The target is a response regulator from Roseobacteraceae.

Target sequence: MTFRILHVDDDVLFCEFVQAIFTEEEGYEVVSRQSADDALASVEDLQPDVIIVDIMMPTTGGLVLVQELRQIPATAQTPVILLSARSGHLEQYDSFREIASVRLTKPIQPDVLRSEVKAIRAKGGTGDRQGP

Starting nanobody, numbered sequentially along the chain: QVQLVESGGGLVQAGASLRLSCAASGSTVDSDYGLMGWYRQAPGKQRELVAAIMNIDGFTNYADSVKGRFTISRDRAKNMVYLQMNSLKPEDTAVYYCNFDDISDEDGPLSWGQGTQVTVSS

The two are predicted to dock like this:
Amino acid sequence: MTFRILHVDDDVLFCEFVQAIFTEEEGYEVVSRQSADDALASVEDLQPDVIIVDIMMPTTGGLVLVQELRQIPATAQTPVILLSARSGHLEQYDSFREIASVRLTKPIQPDVLRSEVKAIRAKGGTGDRQGP
Amino acid sequence: QVQLVESGGGLVQAGASLRLSCAASGSTVDSDYGLMGWYRQAPGKQRELVAAIMNIDGFTNYADSVKGRFTISRDRAKNMVYLQMNSLKPEDTAVYYCNFDDISDEDGPLSWGQGTQVTVSS
């Protein structure tokens, strides 16, 4: 069974970096989208198991994207990993934990991201997610 | 540096409404990833988030205790942030602080106003 990762980030080079993190991982697939609108248009067909979202994107940021994803049945219960630029705003981010399962600070260490995604997959064996 | 001045506090009875205003000034106050917030602190308690709003896309977040009763809004042209507080309860009694954080700037300091007192009598 393939665990599908939707990664939403306007930085194409960073999208390639995240894809590379999972290239050697059997049973993982990364689909990248560069905007909130493209992600929202895709999620019903993709049925992602986890969504990785950059907070700072042009026009519509990752926090609004997550709120909108919660209103779509296909993604309403899907775990979210938020990425932020730096760690200096931690007081504010504790109040955001109800929006996302995990928040990680860029620059992202590959083994940390891999470990968080694997932990989410391990929990999903008892969750509400159903395959197509 | 961002400067923040709160107004609109006062003494009201339970069930009443108040509207707090925060006038913001400074070169970074209109940053797309500027996060404006209202916090409150009751005597002997720690400061807690009440509501926050993001400049670029209008993202809002509320403490559970105020959801459905309080509404945060922003007028970017006037650099004003508002907190409409309806159905006030005695437990809403606190000093309310306006706060600014540019989340695109890891090392930037948080900016705080001086606070405005809200007292809700039973």

All structures and binding effects described here are computed, and none has been measured.

What happens when the binder's asparagine 61 goes to aspartate and isoleucine 103 to leucine? The mutant is predicted to bind more tightly and becomes the parent sequence. In CDR3, Ile103 only grazes the target, whereas Leu103 rests against target Arg86. In CDR2, Asp61 stays against target Phe96 but, lacking an amide donor, gives up the hydrogen bond to the Ser95 backbone. Binder Asp101 also loses its bond to target His89. The leucine's packing may outweigh these losses, but neither mutation is tested alone.

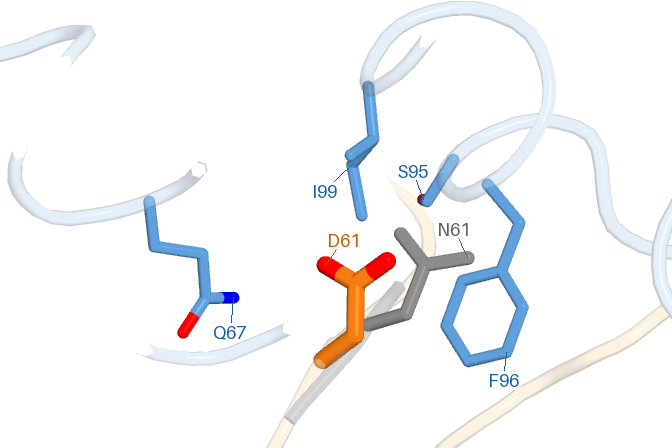
Asparagine 61 to aspartate beside target Gln67, Ser95, Phe96 and Ile99, with the old side chain gray, the new one orange and the target blue. Here and below, any dashes link polar atoms that lie close in one sampled model; the discussion ignores those that don't recur across predictions.

How does the binder respond to leucine 35 to valine together with phenylalanine 59 to leucine? It is expected to be a weaker binder, so the parent stays. In CDR1, Val35 keeps target Tyr93 but no longer reaches Phe96. In CDR2, Leu59 keeps target Leu63 and Phe96 while losing Val64, Gln67 and Ile99, and binder Thr60 loses its backbone hydrogen bond to Gln67. Despite some new contacts elsewhere, the smaller side chains probably cover this largely hydrophobic surface less well.

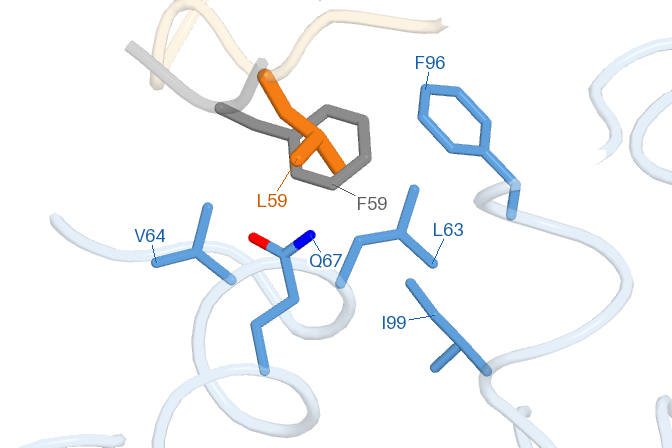
Phenylalanine 59 to leucine, with target Leu63, Val64, Gln67, Phe96 and Ile99.

What about isoleucine 56 to tyrosine, in CDR2? Predicted binding is tighter, and the tyrosine is carried forward. The isoleucine hardly meets the target loop at Met57 and Thr59. Tyrosine packs against Thr59 and hydrogen-bonds to the backbone of target Met57 and Gly61, while binder Tyr33 gives up its own bond to Met57. A long ring tipped with a hydroxyl seems well suited to a loop with exposed backbone groups.

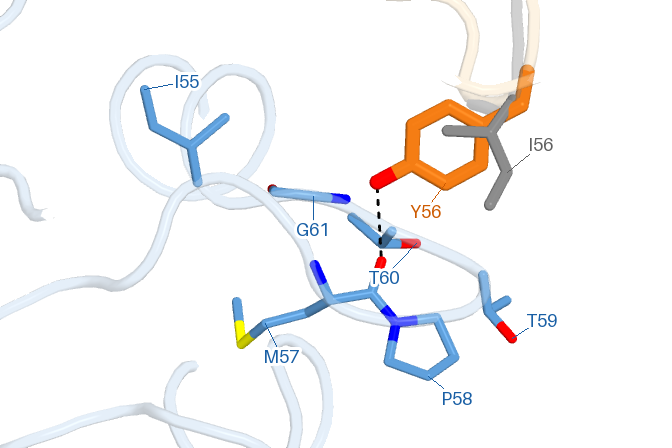
Isoleucine 56 to tyrosine, with target Ile55 and Met57 through Gly61.

Where do leucine 35 to histidine and aspartate 57 to glutamine lead? This mutant is predicted to bind much more weakly and is set aside. In the parent, Leu35 brushes target Gln92, while Asp57 bonds to the backbone of target Gly61 and lies against Val64. The mutant has no reliable modelled placement, so there are no new contacts to compare, and either mutation could be responsible.

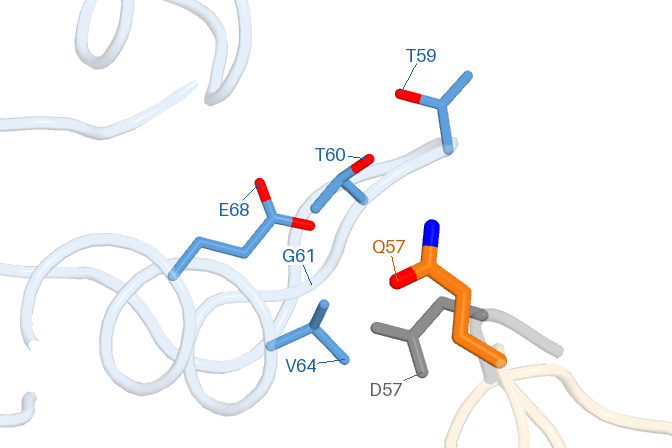
Aspartate 57 to glutamine, with target Thr59, Thr60, Gly61, Val64 and Glu68.

What follows from aspartate 61 to asparagine, glutamate 106 to lysine and leucine 110 to glutamate? A weaker binder is expected, and the parent is retained. Asn61 leaves target Phe96 and only skims Ser95 and Ile99. In CDR3, Lys106 sits against target Ala85 just as the glutamate does, and Glu110 trades packing on target His89 for a hydrogen bond to it. Lost packing is a plausible cost, though the three effects cannot be separated.

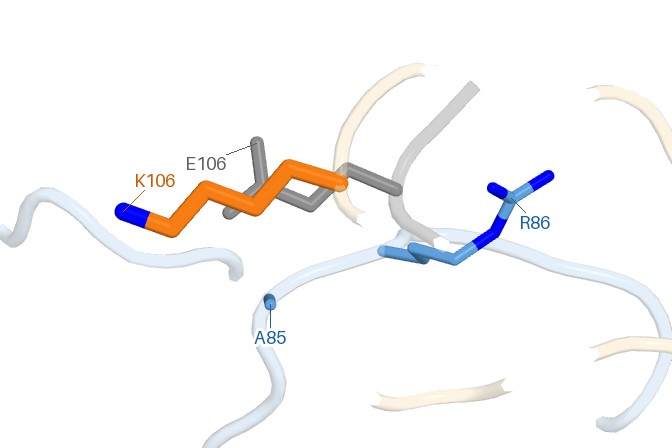
Glutamate 106 to lysine, with target Ala85 and Arg86.

How does the combination of tyrosine 56 to arginine, glutamate 106 to proline and leucine 110 to glutamate fare? Predicted binding is about the same, and the parent stays. Arg56 lacks the tyrosine's backbone bonds, Pro106 makes only glancing contact with target Ala85 and Arg86, and residue 110 moves from target His89 to Gln92. The binder shifts, bringing its Leu35, Tyr39 and Leu49 against target Leu63, Phe96 and Tyr93, respectively. That new packing may offset the losses.

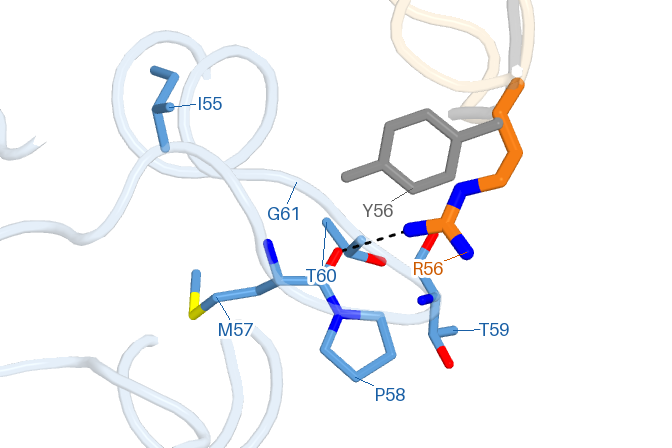
Tyrosine 56 to arginine, with target Ile55 and Met57 through Gly61.

What comes of glycine 34 to threonine, asparagine 99 to tyrosine and glutamate 106 to lysine? The mutant is predicted to bind much more tightly and takes over as the parent sequence. Residue 34 in CDR1 has no lasting target contact before or after, and residue 99 in CDR3 remains at the fringe of target Gln92, now also grazing Tyr93. Binder residue 106 goes from packing on target Ala85 to bonding through its backbone with target Ser87, and it also bonds to the backbone of the target's own Lys106. Binder Tyr56 and Leu103 gain packing on target Pro58 and Met56, respectively.

The same lysine makes none of these bonds in the earlier mutant that carries it. Its companions may therefore help shape CDR3, and the credit belongs to the set.

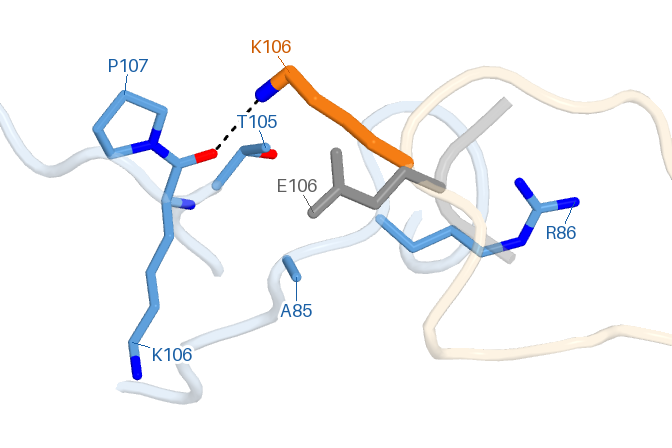
Glutamate 106 to lysine, with target Ala85, Arg86, Thr105, Lys106 and Pro107.

What is the effect of phenylalanine 59 to tyrosine with threonine 60 to asparagine? Expected binding is essentially unchanged, so neither is adopted. Both rings pack against target Leu63, Val64 and Gln67, and residue 60 bonds to Gln67 through its backbone, which either amino acid can supply. A new salt bridge from binder Asp61 to target Arg97 and extra packing on target Phe96 bring no evident net gain.

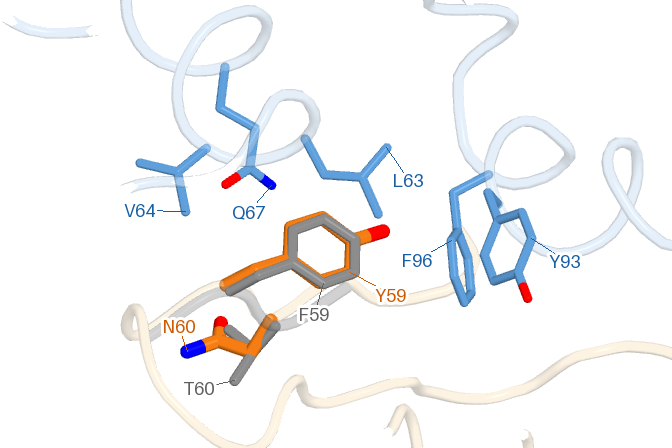
Phenylalanine 59 to tyrosine and threonine 60 to asparagine, with target Leu63, Val64, Gln67, Tyr93 and Phe96.

What if leucine 35 goes to glutamine, alanine 52 to serine and aspartate 101 to tyrosine? A far weaker binder is predicted, with no dependable docked arrangement, and the parent stands. In the parent, Leu35 packs against target Tyr93 and Ala52 in CDR2 just reaches it, while Asp101 in CDR3 forms a salt bridge with target Arg86 and a hydrogen bond to Gln92. The mutations put polar groups beside an aromatic ring and remove the charge that pairs with the arginine. Either could be costly.

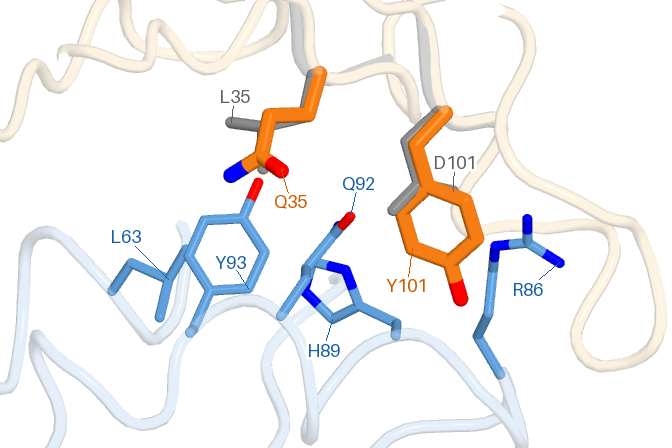
Aspartate 101 to tyrosine and leucine 35 to glutamine, laid onto the parent's pose, with target Leu63, Arg86, His89, Gln92 and Tyr93.

What does leucine 35 to lysine do by itself? The mutant is predicted to bind far more weakly and is dropped. It cannot be placed on the target with any certainty. Leucine lies against target Tyr93, so the likely problem is a charge in a spot suited to nonpolar packing. A preference for leucine also fits the mutants carrying valine, histidine or glutamine here, although those have other mutations too.

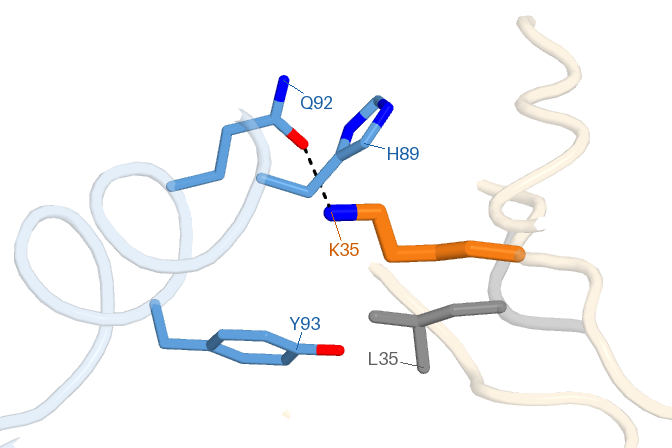
Leucine 35 to lysine, with target His89, Gln92 and Tyr93.

How do tyrosine 33 to leucine and leucine 110 to isoleucine play out? Expected binding is much weaker, leaving the parent in place. Tyr33 in CDR1 spans target Met56 and Met57, but leucine reaches only Met56. Residue 110 goes from light contact with target Arg86 and Gln92 to packing on His89. Elsewhere, binder Tyr56 loses target Pro58, Leu103 loses Met56, and binder Lys106 loses its backbone pairing with Ser87. The pair appears to unsettle several loops at once.

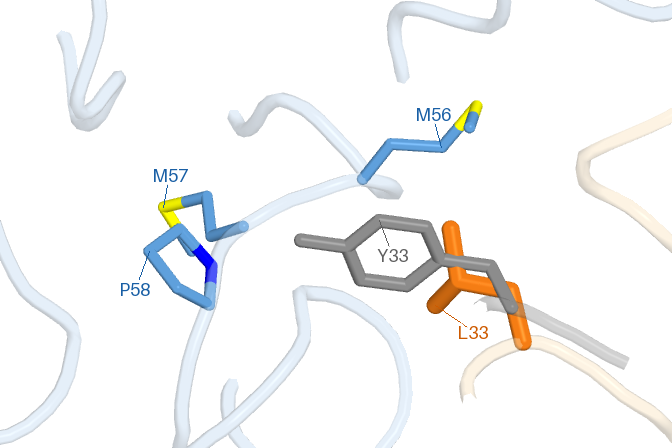
Tyrosine 33 to leucine, with target Met56, Met57 and Pro58.

What results from leucine 103 to phenylalanine and lysine 106 to arginine? This one is expected to be a much weaker binder and is not kept. Phe103 adds target Ile55 and Leu90 to the leucine's contact with Met56. Arg106 still bonds to the backbone of target Lys106, but its own backbone now bonds to target Arg86 instead of Ser87, and binder Asp102 loses its backbone bond to Arg86. The bulkier residues may push CDR3 out of register, at a cost the added packing does not repay.

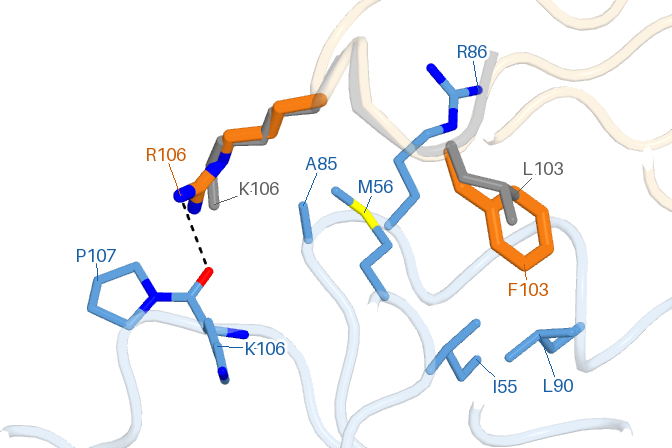
Leucine 103 to phenylalanine and lysine 106 to arginine, with target Ile55, Met56, Ala85, Arg86, Leu90, Lys106 and Pro107.

And aspartate 101 to glutamate with serine 104 to lysine? The mutant is predicted to bind more weakly, so the parent remains. Glu101 keeps the salt bridge with target Arg86 but loses the hydrogen bond to Gln92. Lys104 packs against target Met56, which the serine only brushes, yet binder Lys106 loses its bonds to Ser87. Keeping the charge pair is apparently not enough when the surrounding loop contacts change.

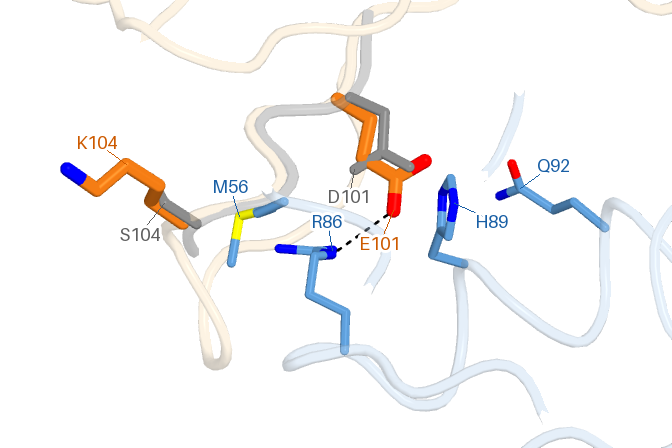
Aspartate 101 to glutamate and serine 104 to lysine, with target Met56, Arg86, His89 and Gln92.

How does aspartate 101 to glutamate behave alongside aspartate 105 to glycine? Modelled binding is weaker, and the parent is kept. Here Glu101 leaves target Arg86, packing on Leu90 and bonding to the backbone of Glu91 and Gln92. Gly105 only skims target Ser87 and Gly88, and binder residues 102 and 105 both lose their backbone bonds to Arg86. A longer acid and a flexible glycine may together loosen the hold on that arginine.

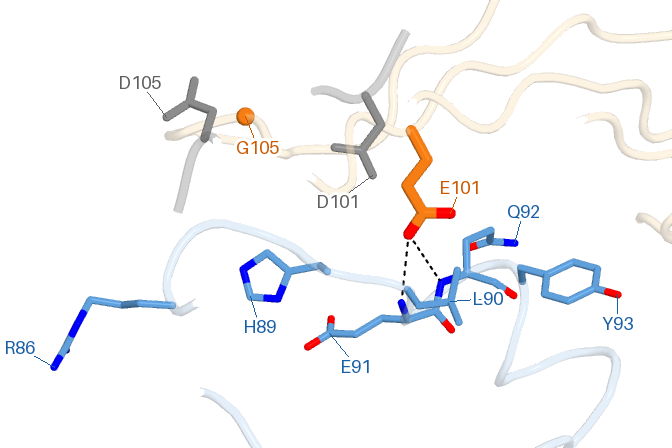
Aspartate 101 to glutamate and aspartate 105 to glycine, with target Arg86 and His89 through Tyr93.

What happens with tyrosine 56 to threonine, aspartate 101 to tryptophan and lysine 106 to glutamine? Predicted binding is far weaker, no trustworthy complex emerges, and the mutant is discarded. The replaced residues hold the target's Met57 to Gly61 loop, Arg86 and Ser87, respectively. Threonine is short, tryptophan cannot form the salt bridge, and glutamine lacks lysine's charge, but their separate costs are unknown.

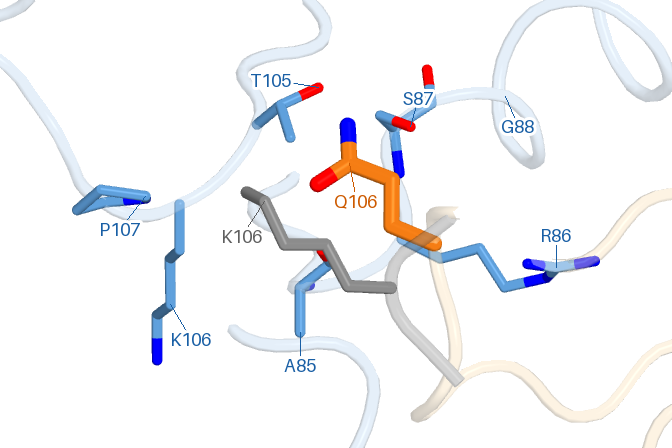
Lysine 106 to glutamine, laid onto the parent's pose, with target Ala85 through Gly88 and Thr105 through Pro107.

The best design overall carries Thr34, Tyr56, Asp61, Tyr99, Leu103 and Lys106. It is predicted to bind much more tightly than the starting nanobody, with a confidently modelled interface.

Its sequence is: QVQLVESGGGLVQAGASLRLSCAASGSTVDSDYTLMGWYRQAPGKQRELVAAIMNYDGFTDYADSVKGRFTISRDRAKNMVYLQMNSLKPEDTAVYYCYFDDLSDKDGPLSWGQGTQVTVSS

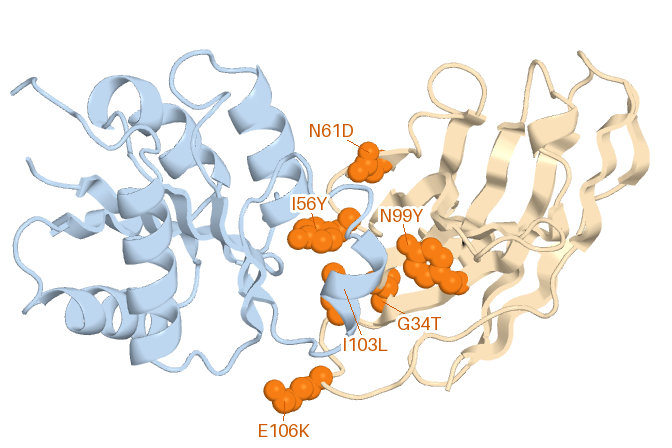
The whole final complex, with the target pale blue, the binder pale orange and the side chains that differ from the start as orange spheres.

The predictions favor a binder that holds three parts of this target. The loop from Met56 to Gly61 suits binder tyrosines at 33 and 56, with Asp57 bonding to the target backbone and Leu103 against Met56. Tyr56 is the only gain traced to a single mutation, although a shifted pose can do without it. The target surface formed by Leu63, Val64, Gln67, Tyr93 and Phe96 suits a leucine at binder position 35 and an aromatic ring, phenylalanine or tyrosine, at 59. Target Arg86 and Ser87 suit a short acid at binder position 101 and a CDR3 that offers backbone hydrogen bonds from 102, 105 and 106, as seen when Lys106 is accompanied by Thr34 and Tyr99.

The predictions weigh most clearly against lysine at binder position 35. From combined mutations, they also suggest avoiding other polar residues there, smaller side chains at 33, 35 or 59, and longer or bulkier ones at 101, 103 or 104. They favor preserving the CDR3 hydrogen bonds over adding packing at their expense.